Engineer: This site mixes exposed aromatic rings with acidic and basic side chains. How does an antibody cover the greasy parts while suiting the charges? The target is a bacterial HTH hxlR-type domain-containing protein.

Target sequence: MKRMDIKSHCPINFTLEVVGDPWSLLILRDIAFFEKNTFKDFLESSERITTNILTNRLFMLEKNGILTKEPHPTDLRSSLYTLTKKGHGLIPLLIAMVKWGTKHDPHSTGHAYKNSFQEFKKNQAC

Starting Fv: VH: QVQLKQSGPGLVQPSQSLSITCTVSGFSLSKYSVHWVRQSPGKGLEWLGVILAVDLMLYNTPFTSRLSINKDNSKSQVFFKMNSLQSNDTAIYYCARLLMSQSSPRSYWGQGTLVTVSA VL: DILLTQSPVILSVSPGERVSFSCRASQSIRRKLHWYQQRTNGSPRLLIKYATQSLSGIPSRFSGSGSGTDFTLSINSVESEDIADYYCQQHYGPVFTFGAGTKLELK

Predicted structure:
Amino acid sequence: MKRMDIKSHCPINFTLEVVGDPWSLLILRDIAFFEKNTFKDFLESSERITTNILTNRLFMLEKNGILTKEPHPTDLRSSLYTLTKKGHGLIPLLIAMVKWGTKHDPHSTGHAYKNSFQEFKKNQAC
Amino acid sequence: QVQLKQSGPGLVQPSQSLSITCTVSGFSLSKYSVHWVRQSPGKGLEWLGVILAVDLMLYNTPFTSRLSINKDNSKSQVFFKMNSLQSNDTAIYYCARLLMSQSSPRSYWGQGTLVTVSA
Amino acid sequence: DILLTQSPVILSVSPGERVSFSCRASQSIRRKLHWYQQRTNGSPRLLIKYATQSLSGIPSRFSGSGSGTDFTLSINSVESEDIADYYCQQHYGPVFTFGAGTKLELK
């Protein structure tokens, strides 16, 4: 079980306590970049998250107010996961991770990705 | 419902730039990616690149040096630009919403823009 | 890049026949393969998503099978309106790719 109290109120530590595991930011990437919103969508990630881990991380992300879970509008046996306003606030962190990872991994798939900071600021209107 | 409308046909001189505007309706560019695909008689369908909802772009390897895709979410417009065109770039150019996940219901295609690169 | 090899280049058939289109990937793409139809002067139309999943508005005579590297699109009884080019497309890699296509024509 994840601990109930945090190690400190340092903003970096607070953020790590919410999304500092190996999977949470990948789930957010999948929602924000790749139009993924269902449990089945998240299981198809290249990193091959397991059902147990995915269940736990979706629960914790909902509990921490990062995403909401609602019934799927056309398949009532599944749920639709969307980012909250608090969750959307993590998108700039994901972009920073893309830039850093691309710079430092010679095998990065990010070399094909390009980013325009001016265009990114224009397109943050949610 | 969902529509993608492209700028009209283009005649381009060799070594010049191609610009196409894709105006979308029925969906938000802040939530959906827009892809570019071209089709020529000898090569069939060829994926050129994508601009994601979060304003990251990914280009097919042969085009990385001369392709630029941008957008303006408030105008619902995607801008395609390709430099240094040659005769083998003559093709029909499409903007499209392609499948990104299992929950995507279908693909949606613009009407196509015939681009001819003349001598 | 992930290469998709479609075969044959041309299929010639009579109405009512069963036909199969082959698409082979250069590496495993799981089920992230889609099939498109394109009639003359038309835009591509999605027929089958994720190797096997049907779509609303697509005739039931179209079906898809396979996973990994080997994929098949089938028409169980060809109709004249099915004369078109057929493309597979992968969505597994960061760069999408299309196969070169298979042309379906009447004998």

Analyst: Every structure and binding effect here comes from computation rather than measurement. HC and LC mark the antibody's heavy and light chains, each numbered sequentially.

Engineer: Take HC L52S with LC Y92F. In CDR-H2, L52 grazes target F33, F34 and Y113, while Y92 has no steady partner.

Analyst: This mutant ranks worse than the start. The pose shifts, S52 hydrogen-bonds to the target A32 backbone, and F92 brushes target S46. Serine may suit those aromatic neighbors poorly.

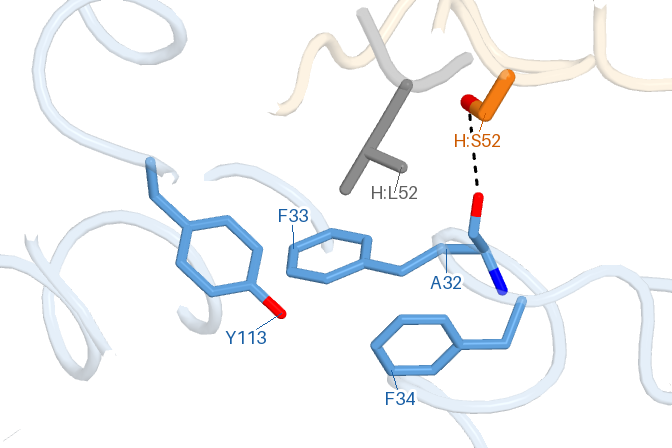
HC L52S beside target F33, F34 and Y113, with the old side chain gray, the new one orange and target residues blue. Only one of the repeated predictions is pictured each time, with dashes for its possible hydrogen bonds; the text goes by what most predictions agree on, which may be fewer bonds.

Engineer: What about HC Y32H and S103R? Y32 rests against target E35, and S103 in CDR-H3 hydrogen-bonds to target D41.

Analyst: The pair is computed to be unfavorable. H32 bonds to E35, but R103 lies against target N37 and T38 without pairing with D41. Losing the serine's bonds may be the cost.

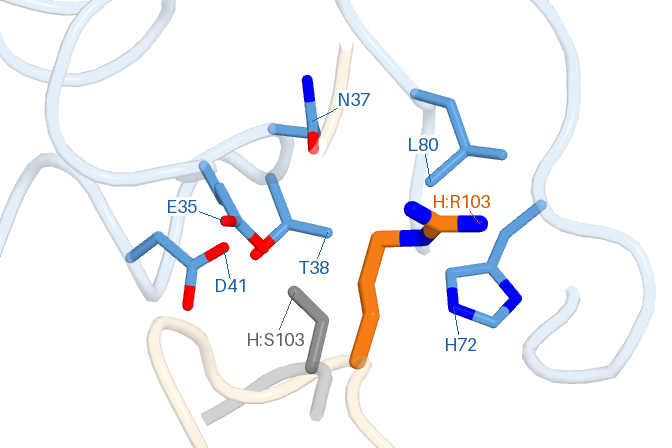
HC S103R near target N37, T38 and D41.

Engineer: And HC L52Y with L56A? L52 has only light contacts, whereas L56 packs against target F33 and N115.

Analyst: It ranks worse. Y52 meets target F33 and Y113, but A56 hardly reaches anything. The added ring probably cannot repay the lost leucine packing.

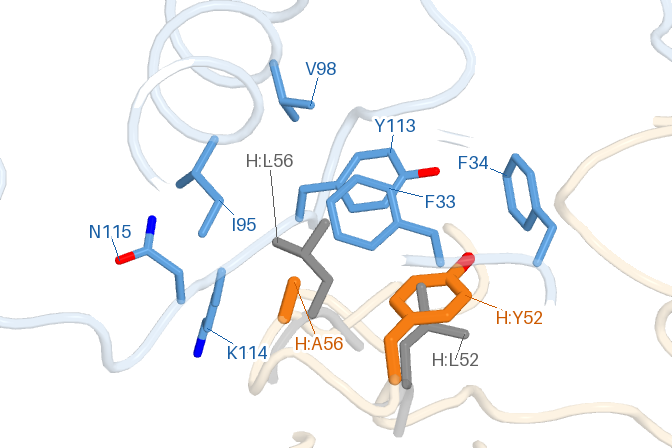
HC L56A and L52Y near target F33, Y113 and N115.

Engineer: Try HC S30D and S101P. S30 skims target N123 and A125; S101 bonds to the target E35 backbone and touches K36.

Analyst: That ranks far worse, in a different pose. D30 has no lasting contact, and P101 keeps only K36. Proline cannot donate a hydrogen bond and may distort CDR-H3.

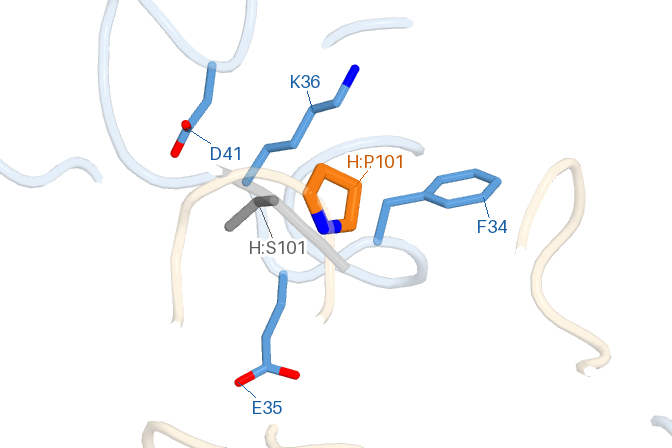
HC S101P beside target E35 and K36.

Engineer: How about HC S33Y with LC P94E? S33 in CDR-H1 makes backbone and side-chain bonds to target E35, and P94 sits against target T109.

Analyst: They are computed to be strongly unfavorable. Y33 bonds to the target A32 backbone instead, and E94 to T109. HC V54 loses target A32 and F33, suggesting that the bulky ring displaces CDR-H2.

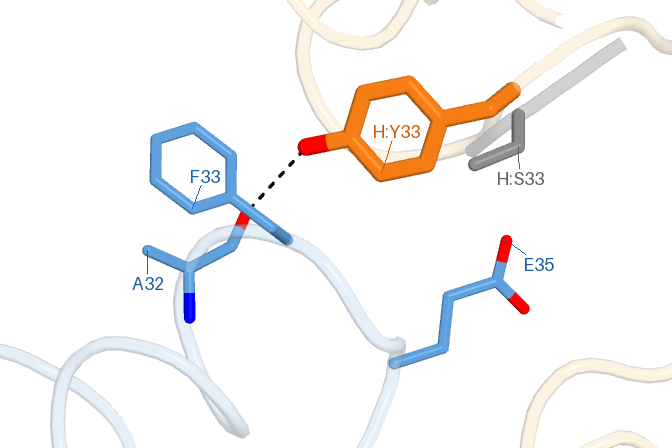
HC S33Y beside target A32, F33 and E35.

Engineer: Consider HC D55G and P105E. D55 bonds to target N115 and F120 and touches E119, while P105 has no steady contact.

Analyst: The ranking barely moves, so the start remains the running best. G55 bonds to target N123, E105 stays free, and HC L56 shifts onto target Y113, F117 and F120. HC M57 loses target K114, perhaps cancelling the gain.

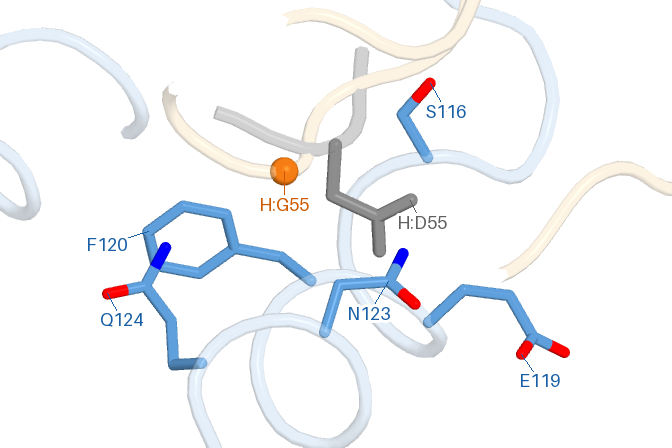
HC D55G near target E119, F120 and N123.

Engineer: What of HC S33G and Q102Y with LC R30F and Y50A? S33 holds target E35, and Q102 bonds to target K40, D41 and E44. R30 bonds to target S45 near R48, and Y50 brushes E44.

Analyst: They rank about the same. G33 keeps the backbone bond, Y102 packs against E44, and both LC positions lose contact. The shifted pose obscures individual effects.

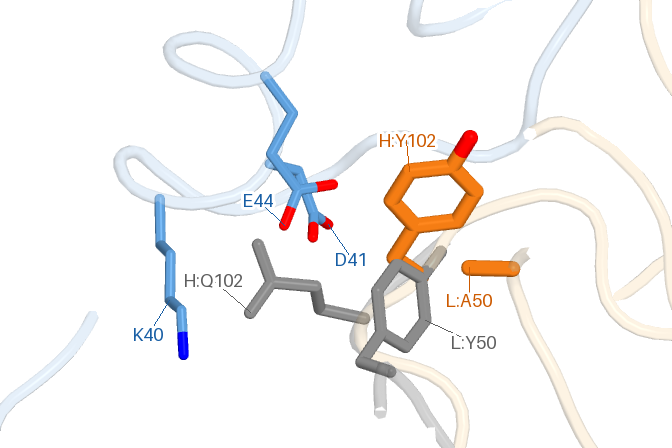
HC Q102Y and LC Y50A near target K40, D41 and E44.

Engineer: And HC M57A with M100Q? M57 packs against target K114 and N115, pairing backbones with K114; M100 covers target F34 and E35.

Analyst: The computed effect is unfavorable. A57 keeps only glancing contacts, and Q100 gains a backbone bond to target K36 but leaves F34. Reduced packing is a plausible cause.

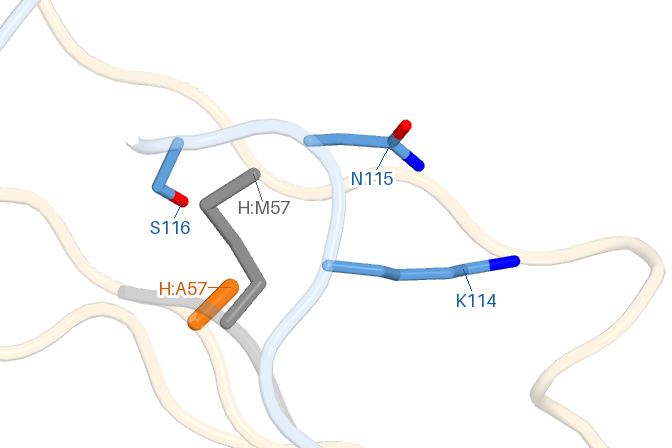
HC M57A beside target K114, N115 and S116.

Engineer: Now combine HC S33N, D55G, M57A and L58I. The old residues engage target E35, N115 and F120, K114, and A112 and Y113, respectively.

Analyst: This mutant ranks better and becomes the running best. N33 bonds to target F33 and E35, G55 to N123, and A57 to S116. I58 packs against target F34 and Y113, and HC L56 reaches Y113, F117 and F120. Smaller residues may let CDR-H2 settle onto the rings, though no single replacement can take credit.

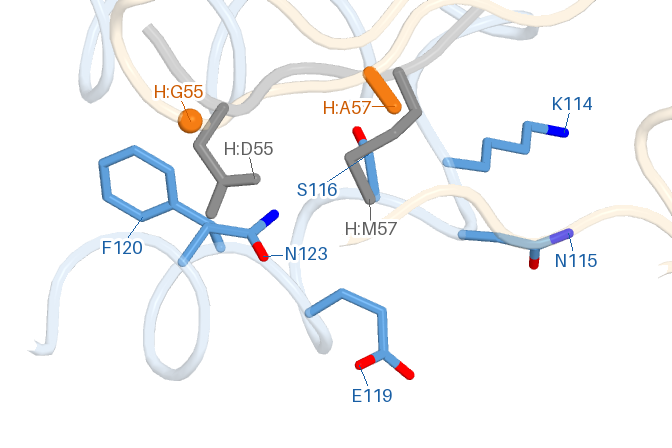
HC D55G and M57A near target S116, F120 and N123.

Engineer: On that design, what do LC R31H and K32S do? In CDR-L1, R31 lies near target K40, and K32 lies near target K36 while bonding to E44.

Analyst: They are computed to be favorable and are carried forward. H31 grazes E44, S32 makes no steady contact, and HC S101 gains bonds to target N37 and D41. Relief of repulsion between positive charges likely helps.

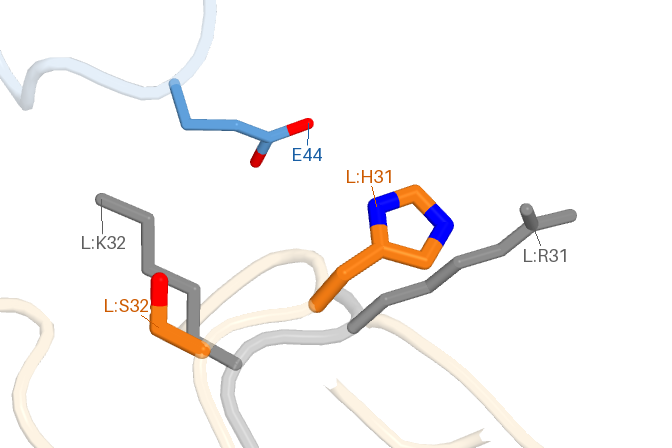
LC K32S and R31H near target E44.

Engineer: Take HC L56Q with LC H31Q. L56 nestles among target F33, I95, Y113 and F120; H31 just reaches E44.

Analyst: Against the running best, this ranks far worse. Q31 still brushes E44, but Q56 retains only I95. A polar amide probably fits this hydrophobic pocket badly.

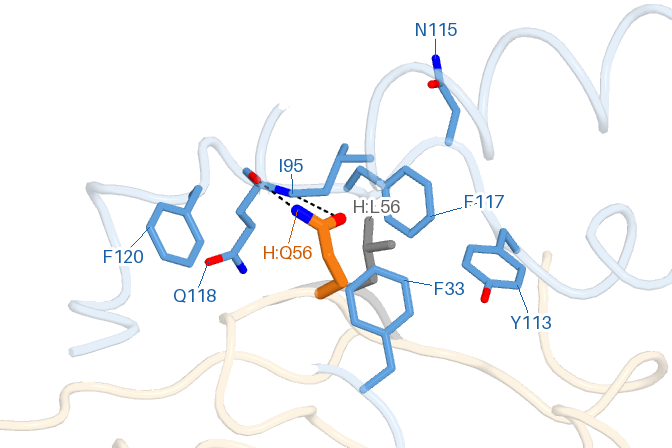
HC L56Q among target F33, I95, Y113 and F120.

Engineer: What about HC M100Q and P105K? M100 touches target F34 and E35 and bonds to K36, while P105 remains free.

Analyst: The computed effect is roughly neutral, and neither is kept. Q100 loses F34, and K105 skims target T74. LC P94 picks up F34, possibly compensating.

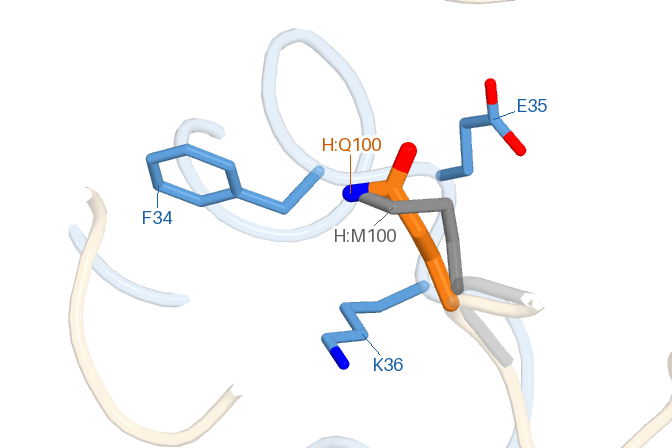
HC M100Q beside target F34, E35 and K36.

Engineer: Try HC Y32K, Q102Y and S103A with LC Y92F. Y32 grazes target E35, Q102 contacts target K40 and D41, S103 bonds to target N37, and Y92 meets target S46.

Analyst: The set ranks better, giving a new running best. K32 packs against E35, which gains a salt bridge from HC R97. Y102 extends to target E44, A103 touches lightly, and F92 keeps S46. Charge matching and broader packing may both contribute.

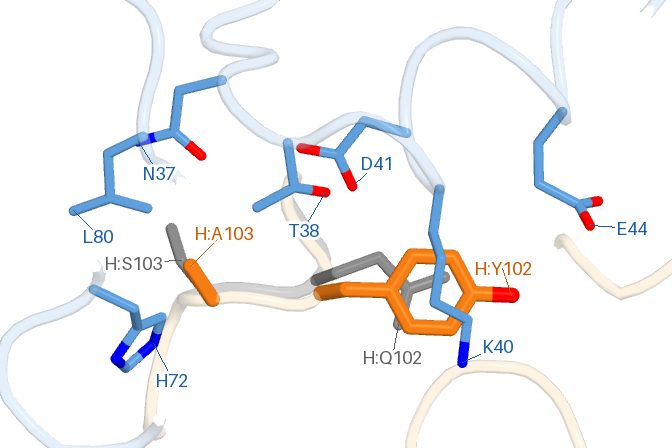
HC Q102Y and S103A near target N37, K40, D41 and E44.

Engineer: How about HC K32E with LC S28G, R30Q and P94R? K32 lies against target E35, and R30 bonds to the target L43 and S45 backbones. S28 and P94 brush target R48 and T109, respectively.

Analyst: This is computed to be very unfavorable. E32 puts acid beside acid, and Q30 loses both bonds, either of which could hurt. G28 loses contact, while R94 bonds to T109.

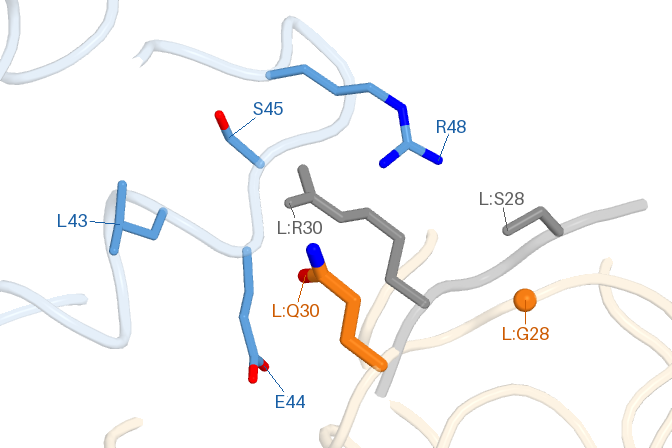
LC R30Q and S28G near target L43, S45 and R48.

Engineer: And HC K32L, L56M, S101T and Y102K? K32 touches target E35, and L56 sits among the target's rings. S101 bonds to target N37 and D41, and Y102 spans target K40, D41 and E44.

Analyst: It ranks worse, despite a salt bridge from K102 to E44. L32 keeps E35 without a complementary charge, M56 loses target F117 and F120, and T101 loses N37. Those losses probably outweigh the bridge.

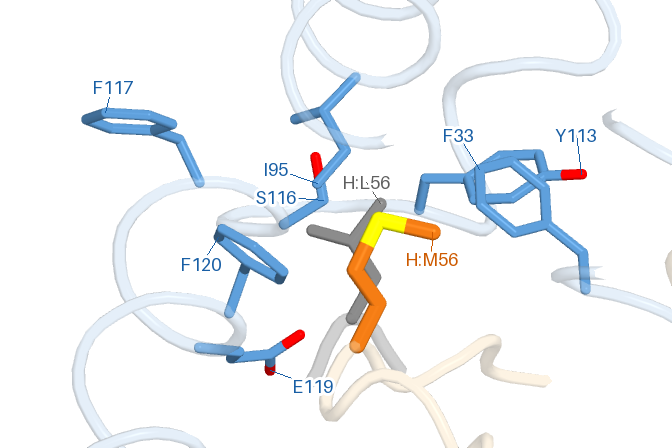
HC L56M among target F33, Y113, F117 and F120.

Engineer: Consider HC Y59M and R97S. Y59 pairs backbones with target A112, and R97 forms the salt bridge to target E35.

Analyst: The ranking is essentially unchanged, so the running best stands. M59 preserves the backbone bond, which needs no particular side chain. S97 loses the bridge, suggesting that it is dispensable here.

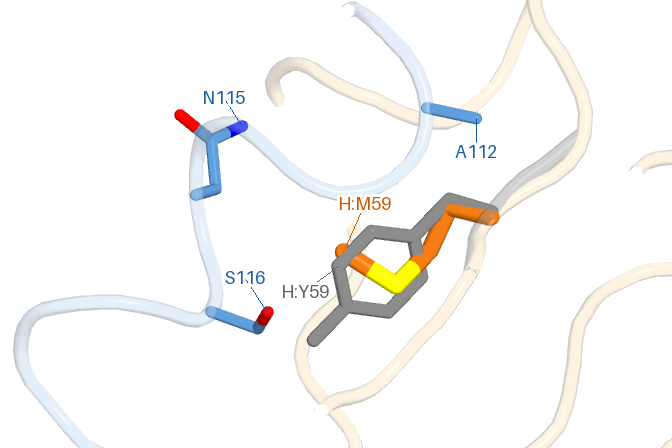
HC Y59M near target A112.

Engineer: What of HC L56Y, I58W and R97N with LC H31N? L56 and I58 cover the target's aromatic patch, R97 pairs with target E35, and H31 now bonds to target E44.

Analyst: This mutant ranks worse. Y56 trades target F33 and Y113 for I95, W58 adds no partners, N97 hydrogen-bonds to E35, and N31 only grazes E44. HC K71 also loses target N123, so the larger rings may unseat the loop.

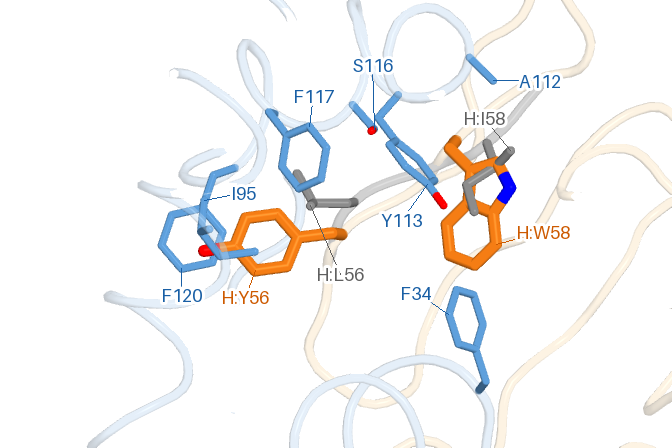
HC L56Y and I58W near target F34, I95, Y113 and F120.

Engineer: Which design is best overall?

Analyst: The one carrying HC Y32K, S33N, D55G, M57A, L58I, Q102Y and S103A with LC R31H, K32S and Y92F. It ranks far better than the start, with a confidently predicted interface.

Final Fv: VH: QVQLKQSGPGLVQPSQSLSITCTVSGFSLSKKNVHWVRQSPGKGLEWLGVILAVGLAIYNTPFTSRLSINKDNSKSQVFFKMNSLQSNDTAIYYCARLLMSYASPRSYWGQGTLVTVSA VL: DILLTQSPVILSVSPGERVSFSCRASQSIRHSLHWYQQRTNGSPRLLIKYATQSLSGIPSRFSGSGSGTDFTLSINSVESEDIADYYCQQHFGPVFTFGAGTKLELK

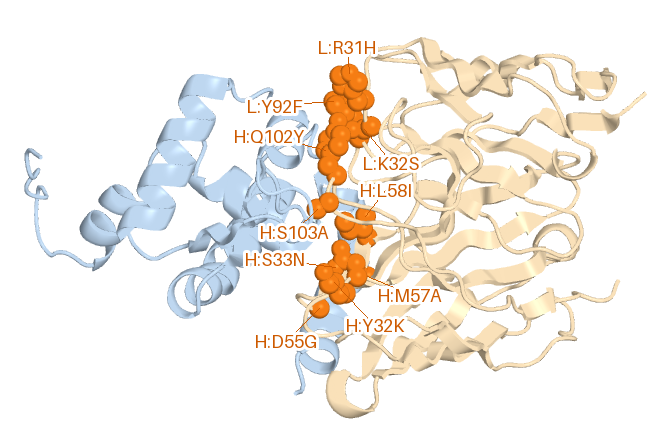
The final complex, with the target pale blue, the binder pale orange and side chains that differ from the start as orange spheres.

Engineer: So what does this target want?

Analyst: The predictions favor aliphatic CDR-H2 side chains against target F33, F34, Y113, F117 and F120: leucine at HC 56, supported by L52, V54 and I58. Small HC G55 and A57 supply backbone bonds when combined with N33 and I58. Around target E35, the favored design uses HC K32 and N33, and along target N37 to E44 it uses HC S101 and Y102. LC R30 holds the target backbone, while LC 31 and 32 do better without strong positive charges.

Judging from combined replacements, avoid polar, tiny or oversized residues at HC 56, an acid at HC 32, a bulky ring at HC 33 and proline at HC 101.